The site on 7,8-dihydroneopterin aldolase from Cryptobacteroides poses a problem of mixed chemistry. The target's aromatic Phe29, His30 and Phe32 lie among acidic Glu28 and Glu83, basic Arg117 and Arg118, and a small polar stretch from Ser41 to Asn44. A binder has to cover the rings without stranding the charges and hydrogen-bonding groups around them. All structures and outcomes here are computed, and none rests on a binding measurement.

Target sequence: MDINIEMNAAGTTDIVCGKGILELEGMEFHAFHGCLPHEKSTGNLYTVDFRAVLDMKAAALSDSLEDALDYGKVYEVICREMEVHSDLLEHLAGRIVNALAEAFPELEDFSVRVSKRRPPVRGVAAWSRVTMFHGSAPQPGQATELCTARKRHQRQAASEEGSEIGR

Starting binder: QSLYDRNLQRVYKLAYKKLEEPEEVSLEDLERLVENFVEFYKSGKRHLGDELSVTDEDVEEVKRLWEEVKREMRRR

The two are predicted to dock like this:
Amino acid sequence: MDINIEMNAAGTTDIVCGKGILELEGMEFHAFHGCLPHEKSTGNLYTVDFRAVLDMKAAALSDSLEDALDYGKVYEVICREMEVHSDLLEHLAGRIVNALAEAFPELEDFSVRVSKRRPPVRGVAAWSRVTMFHGSAPQPGQATELCTARKRHQRQAASEEGSEIGR
Amino acid sequence: QSLYDRNLQRVYKLAYKKLEEPEEVSLEDLERLVENFVEFYKSGKRHLGDELSVTDEDVEEVKRLWEEVKREMRRR
Repeated sequence: MDINIEMNAAGTTDIVCGKGILELEGMEFHAFHGCLPHEKSTGNLYTVDFRAVLDMKAAALSDSLEDALDYGKVYEVICREMEVHSDLLEHLAGRIVNALAEAFPELEDFSVRVSKRRPPVRGVAAWSRVTMFHGSAPQPGQATELCTARKRHQRQAASEEGSEIGR
Repeated sequence: QSLYDRNLQRVYKLAYKKLEEPEEVSLEDLERLVENFVEFYKSGKRHLGDELSVTDEDVEEVKRLWEEVKREMRRR
């Protein structure tokens, strides 16, 4: 507490903003999402990436686990949602965002990226992927459109019958 | 029950369903499920080691069951 007072003096500290980015990336799952029958019976390999913008000043000063986001709990929430079926990646990502927002109401800004490996398209694509935002995190058409747009290589709706599949 | 245990159980369930109701499960679907599980296990084992609840013996049982299923389907 005393260190925070010294660090909060305007124009007198190098730690002007405690904001930082916390990421838990590459969480691996064998899960059974998707519209196609074989996706529901055989599943696919998925990764989930979590990215949050939060005030890290307390944890940075205290070196105390109680002052940090419990990313073990973040993982547990994501695991529970990955076990419940969704047809669409957008629906799955939305459920994960909602579950995290409820479990961590103090999180103002975070995003979740869900990636399905080798989606069932008529060609070869490494991933189909959805990134969903909560709060002031960069959203399509705002400050960071270029970052998200440049990373999209996958075809959505590659199957003419299954636009939900490509998402 | 862990994600690995749950997925192991899904492999057994589909394999036994293939033996019991062969027309309802394609051999290709079962093969894909087994391959996905083995790949998922290998990554988990590499990173989690002995903390992983599913073991190499469990995976060898899955592989033996898969070979038994293939043998049985050839006889029919």

The starting binder, a 76-residue helical protein, meets the target with its first two helices. Each design is made from, and compared with, the baseline, meaning the best sequence so far.

The first design changes Asn7 to Arg in helix 1, where the asparagine rests on target His30 and hydrogen-bonds to both its ring and its backbone. The replacement is expected to enhance affinity and becomes the baseline. Arg7 keeps the backbone bond and reaches target Phe32 and Glu83, forming a salt bridge with the latter. Binder Arg10 also gains a bond to the backbone of target Lys40. These additions may outweigh the lost bond to the ring.

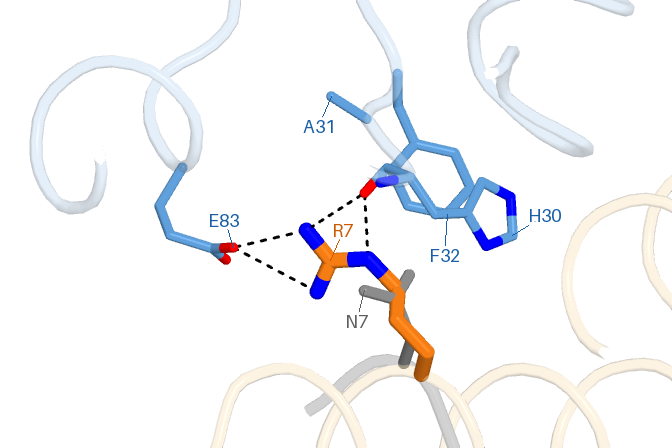
Asn7 to Arg beside target His30, Phe32 and Glu83, with the old side chain gray, the new one orange and target residues blue. These views use one predicted model apiece and draw its polar contacts as dashes; the discussion ignores those that don't recur across predictions.

Next come Leu3 to Met and Trp66 to Leu. The binder's Leu3 touches target Phe29, Cys79 and Glu83, while Trp66, in helix 3, makes no lasting target contact. By the model, this design is more likely to bind, and both replacements are kept. Met3 retains Phe29 and Glu83 but leaves Cys79, Leu66 stays off the target, and binder Asp29 gains a hydrogen bond to target Ser41. Neither replacement can be credited alone.

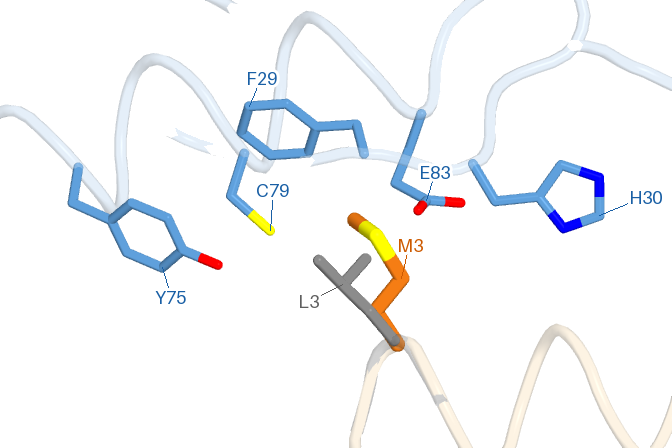
Leu3 to Met among target Phe29, His30, Tyr75, Cys79 and Glu83.

Arg10 to Glu is paired with Ser43 to Asp. The arginine lies against target Phe32 and bonds to the Lys40 backbone, and the serine, in helix 2, bonds to target Glu28. Expected affinity falls sharply, and no reliable binding arrangement emerges. Asp43 would face another carboxylate, and Glu10 could not donate a hydrogen bond, so either may be responsible.

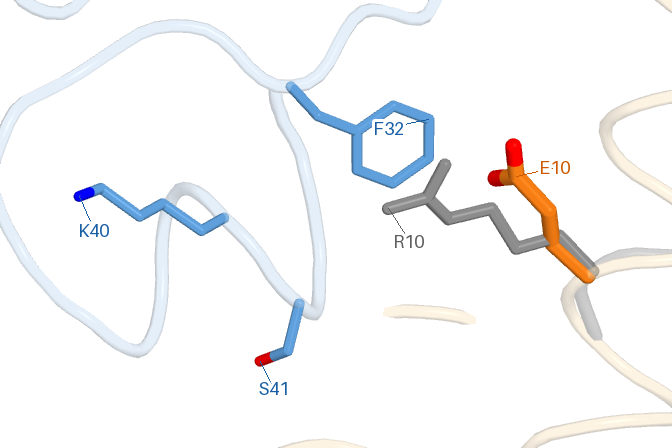
Arg10 to Glu, laid onto the baseline pose, near target Phe32, Lys40 and Ser41.

Another design takes Arg32 to Val in helix 2, removing a side chain that bonds to target His38 and touches Thr42. The model makes this binder more likely to bind, so it is the new baseline. Val32 keeps only the Thr42 contact, and binder Asp29 now leans on target Ser41 without bonding to it. A compact side chain may cover the threonine with less cost in lost mobility.

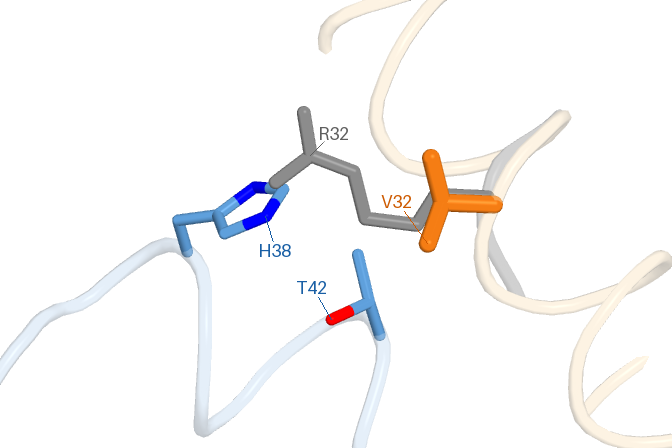
Arg32 to Val beside target His38 and Thr42.

Asn36 to Gln lengthens a helix 2 residue that touches target His30 and hydrogen-bonds to the backbone of Thr42 and Gly43. The design is far less likely to bind, by the model, which cannot place it with confidence. The extra methylene plausibly carries the amide out of register with those backbone groups.

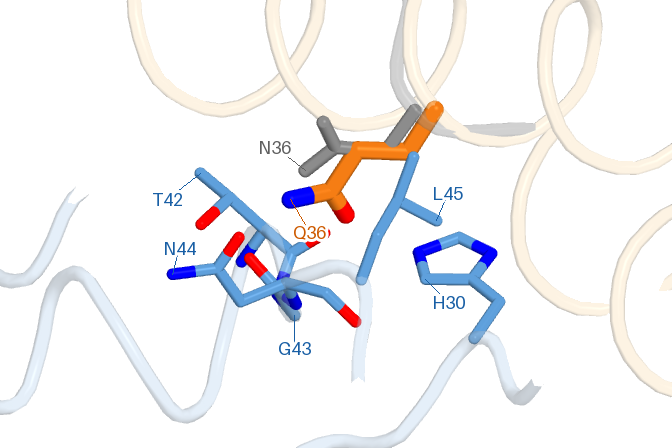
Asn36 to Gln, laid onto the baseline pose, among target His30, Thr42, Gly43, Asn44 and Leu45.

Leu33 to Ile and Glu39 to Arg are made together. The leucine sits against target Phe32 and Thr42, and the glutamate touches Leu45 and pairs with Arg117. The combination is expected to reduce affinity greatly, and its position on the target is unresolved. Arg39 would put positive charge beside two target arginines, though the earlier branching of Ile33 could also disturb the fit.

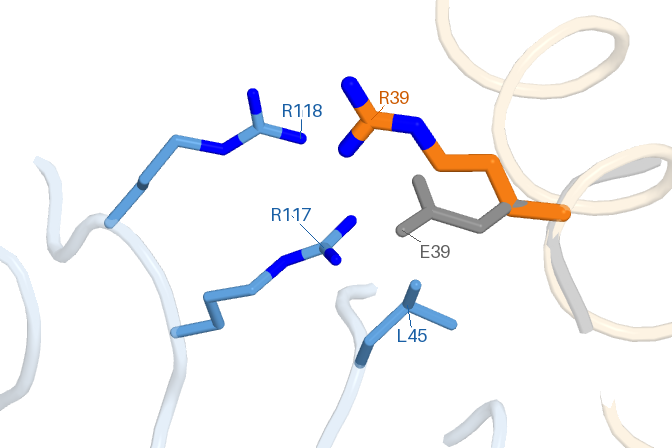
Glu39 to Arg, laid onto the baseline pose, near target Leu45, Arg117 and Arg118.

Phe40 to Met alters the helix 2 residue that covers target Phe29 and His30. Binding becomes much less likely, by the model. Met40 reaches only His30, which suggests that a flexible chain cannot stand in for a broad, flat ring across this strand.

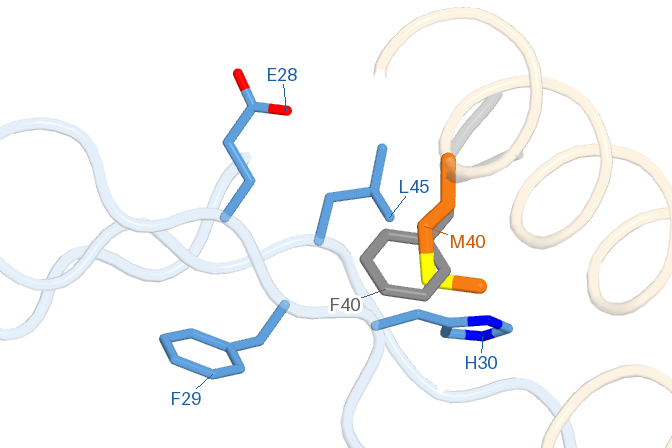
Phe40 to Met against target Glu28, Phe29, His30 and Leu45.

The following design changes binder Asp29 to Glu, where the aspartate touches target Ser41 and Thr42. This is expected to reduce affinity. Glu29 keeps Thr42 and makes a hydrogen bond to Ser41, so the contacts offer no clear explanation for the loss.

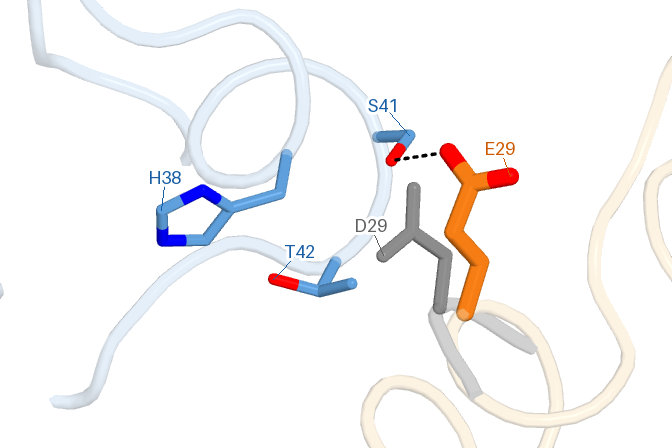
Asp29 to Glu beside target His38, Ser41 and Thr42.

Leu33 to Thr again addresses the residue lying on target Phe32 and Thr42, this time alone. The model rates the design far less likely to bind. Thr33 only grazes target His30, Ser41 and Thr42, and the Phe32 contact is gone. Like isoleucine, threonine branches close to the backbone, and the position probably needs leucine's nonpolar bulk farther out.

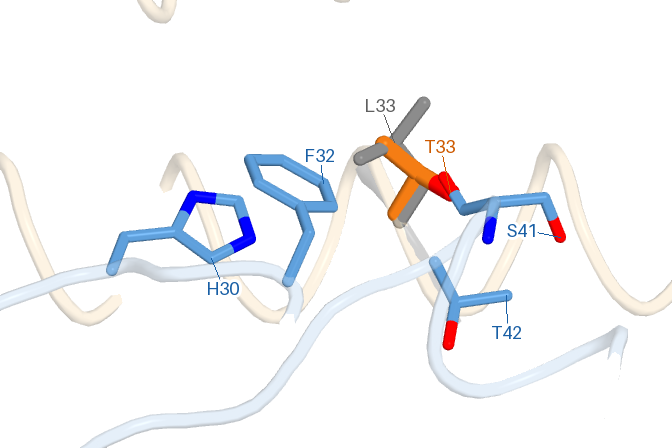
Leu33 to Thr among target His30, Phe32, Ser41 and Thr42.

Arg10 to Asn shortens the side chain that spans target Phe32 and the Lys40 backbone. A large drop in affinity is expected, and no dependable pose is found. Asparagine may simply be too short to reach either partner.

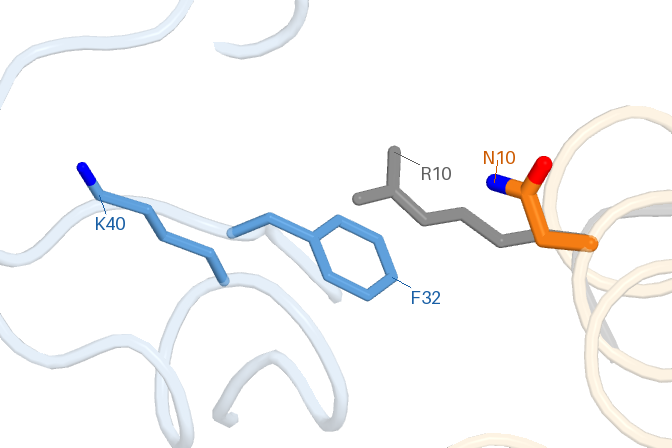
Arg10 to Asn, laid onto the baseline pose, near target Phe32 and Lys40.

Arg10 to Gln places a longer amide at the same site, in place of the same two contacts. This design is less likely to bind, by the model, though the loss is smaller than with asparagine. Gln10 still touches target Phe32 but misses Lys40. Length seems to help, with arginine's full reach and positive charge suiting the site best of the residues tried.

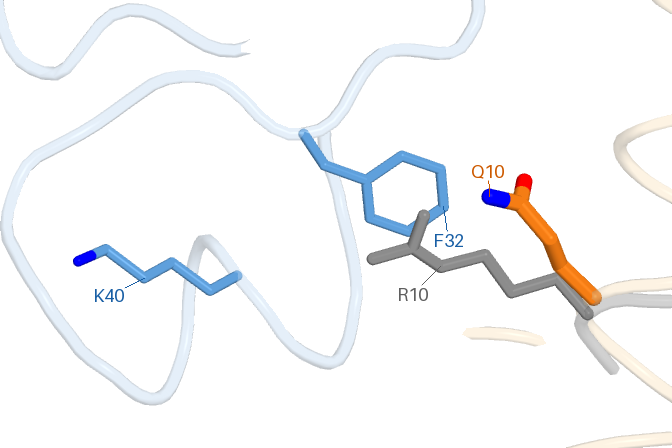
Arg10 to Gln beside target Phe32 and Lys40.

Asn36 to Tyr is combined with Ser43 to Asn. The old residues supply the hydrogen bonds to the target's Thr42 and Gly43 backbone and to Glu28, respectively. Expected affinity is essentially unchanged, and the baseline stands. Tyr36 loses the backbone bonds but spreads over target His30 and Thr42 through Leu45, while Asn43 keeps the Glu28 bond. Broad ring contact may compensate in a way glutamine cannot, although the two replacements could also offset each other.

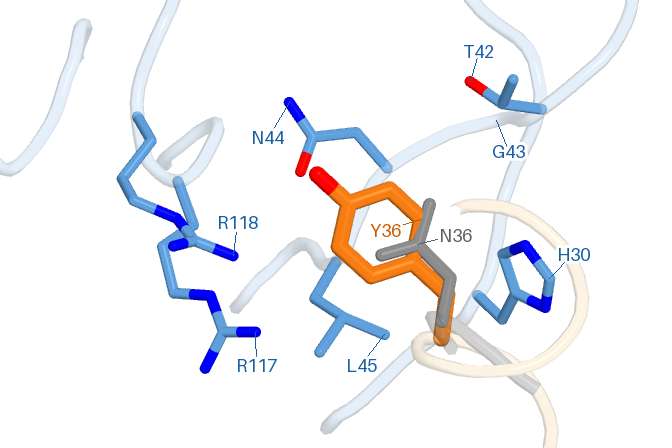
Asn36 to Tyr among target His30, Thr42, Gly43, Asn44, Leu45, Arg117 and Arg118.

Arg7 to Asn restores the starting residue, replacing an arginine that touches target His30 and Phe32, bonds to the His30 backbone and pairs with Glu83. By the model, the design is more likely to bind, and it becomes the baseline. Asn7 bonds to both ring and backbone of His30 and touches Phe32. Binder Met3 gains contact with His30, while Arg10 loses its Lys40 bond. Since the opposite replacement was favored earlier, the preference probably depends on the intervening changes at binder positions 3, 32 and 66.

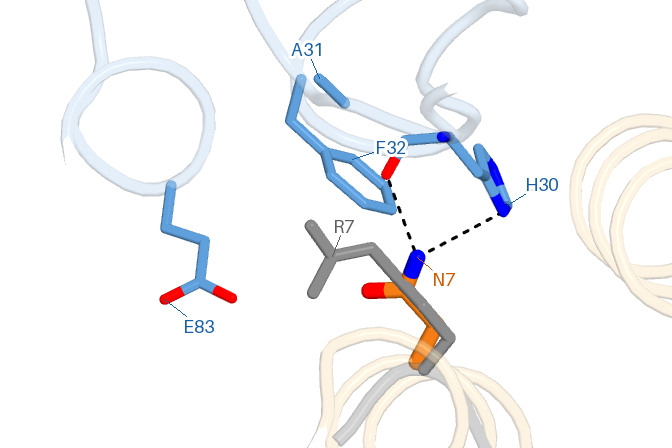
Arg7 to Asn beside target His30, Phe32 and Glu83.

Arg6 to Leu replaces a helix 1 residue that lies against target Glu83 and forms a salt bridge with it. The change is expected to reduce affinity. Leu6 has no persistent target contact, and binder Met3 also slips off Glu83. The likely cost is the loss of a positive partner for that carboxylate.

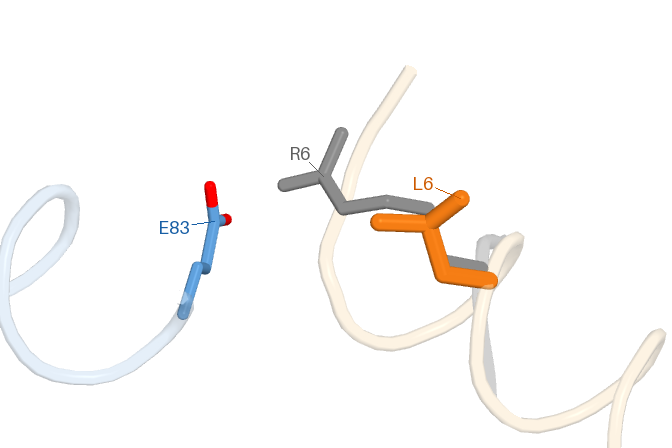
Arg6 to Leu near target Glu83.

Asp29 to Glu is now joined by Phe40 to Thr. In this baseline the aspartate touches target His38 and Thr42, and the phenylalanine covers Phe29 and His30. The design is much less likely to bind, by the model. Glu29 trades His38 for a bond to Ser41, and Thr40 reaches only His30. Both positions suffered from single replacements earlier, so both may contribute.

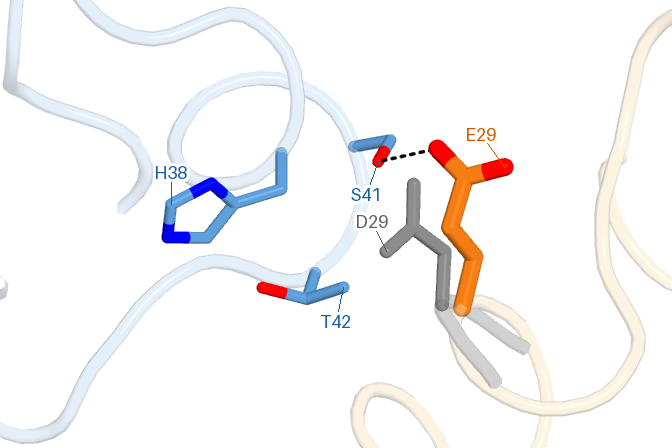
Asp29 to Glu beside target His38, Ser41 and Thr42.

Tyr16 to Ile, in helix 1, accompanies Glu51 to Arg, in a loop. Neither old residue holds a steady contact with the target. The pair is expected to enhance affinity and is carried forward. The new residues also stay off the target, but the binder shifts its position. Its Met3 moves from target Phe29, His30 and Glu83 to Glu76 and Cys79, and its Tyr4 gains a bond to target Glu28. The effect is presumably indirect and cannot be assigned to either replacement.

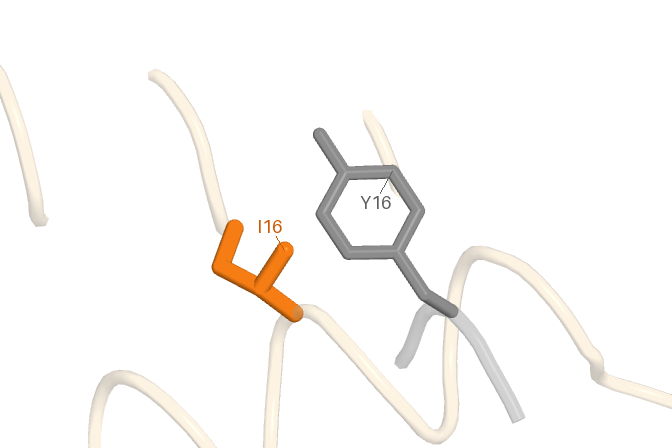
Tyr16 to Ile, with the old binder laid onto the new pose and no target residue close enough to be drawn.

This design is the best overall. It differs from the start by Met3, Ile16, Val32, Arg51 and Leu66, its interface is modelled with confidence, and it is predicted to be far more likely to bind.

Final binder: QSMYDRNLQRVYKLAIKKLEEPEEVSLEDLEVLVENFVEFYKSGKRHLGDRLSVTDEDVEEVKRLLEEVKREMRRR

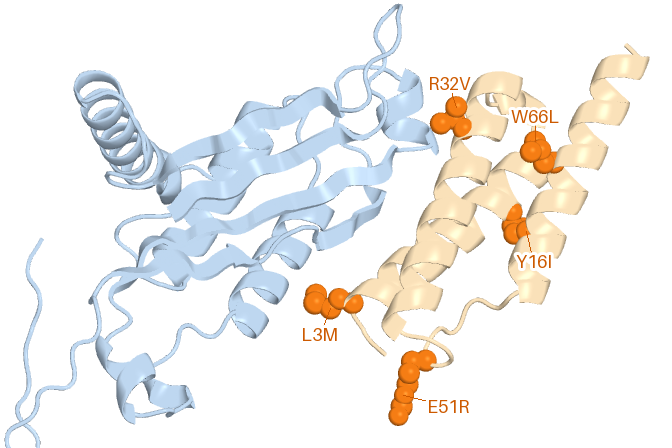
The final complex, with the target pale blue, the binder pale orange and side chains that differ from the start as orange spheres.

For this target, the predictions favor nonpolar coverage from helix 2, edged by well-placed polar groups. Binder position 40 calls for phenylalanine over target Phe29 and His30, and position 33 for leucine against Thr42, where compact valine is preferred to arginine at position 32. Asparagine suits position 36, bonding in the final pose to target Asn44 and Arg118, with tyrosine tolerated alongside Asn43. Position 29 does better with aspartate than glutamate. The favored designs also keep an acid at position 39, facing the target's arginines, and a neutral hydrogen-bond donor at position 43, facing Glu28.

On helix 1, the predictions favor arginine at position 10, which ends up paired with target Glu83, and at position 6, which held that role before the shift. Position 7 bonds to the His30 backbone in either form, with asparagine preferred in the later setting, and Met3 lies against target Tyr75, Glu76 and Cys79. The changes to avoid are shortening Arg10, making position 6 nonpolar, lengthening Asn36 to glutamine, and removing the bulk of Leu33 or the ring of Phe40. Placing like charges opposite target Glu28 or Arg117 also looks unfavorable, though that evidence comes only from paired replacements.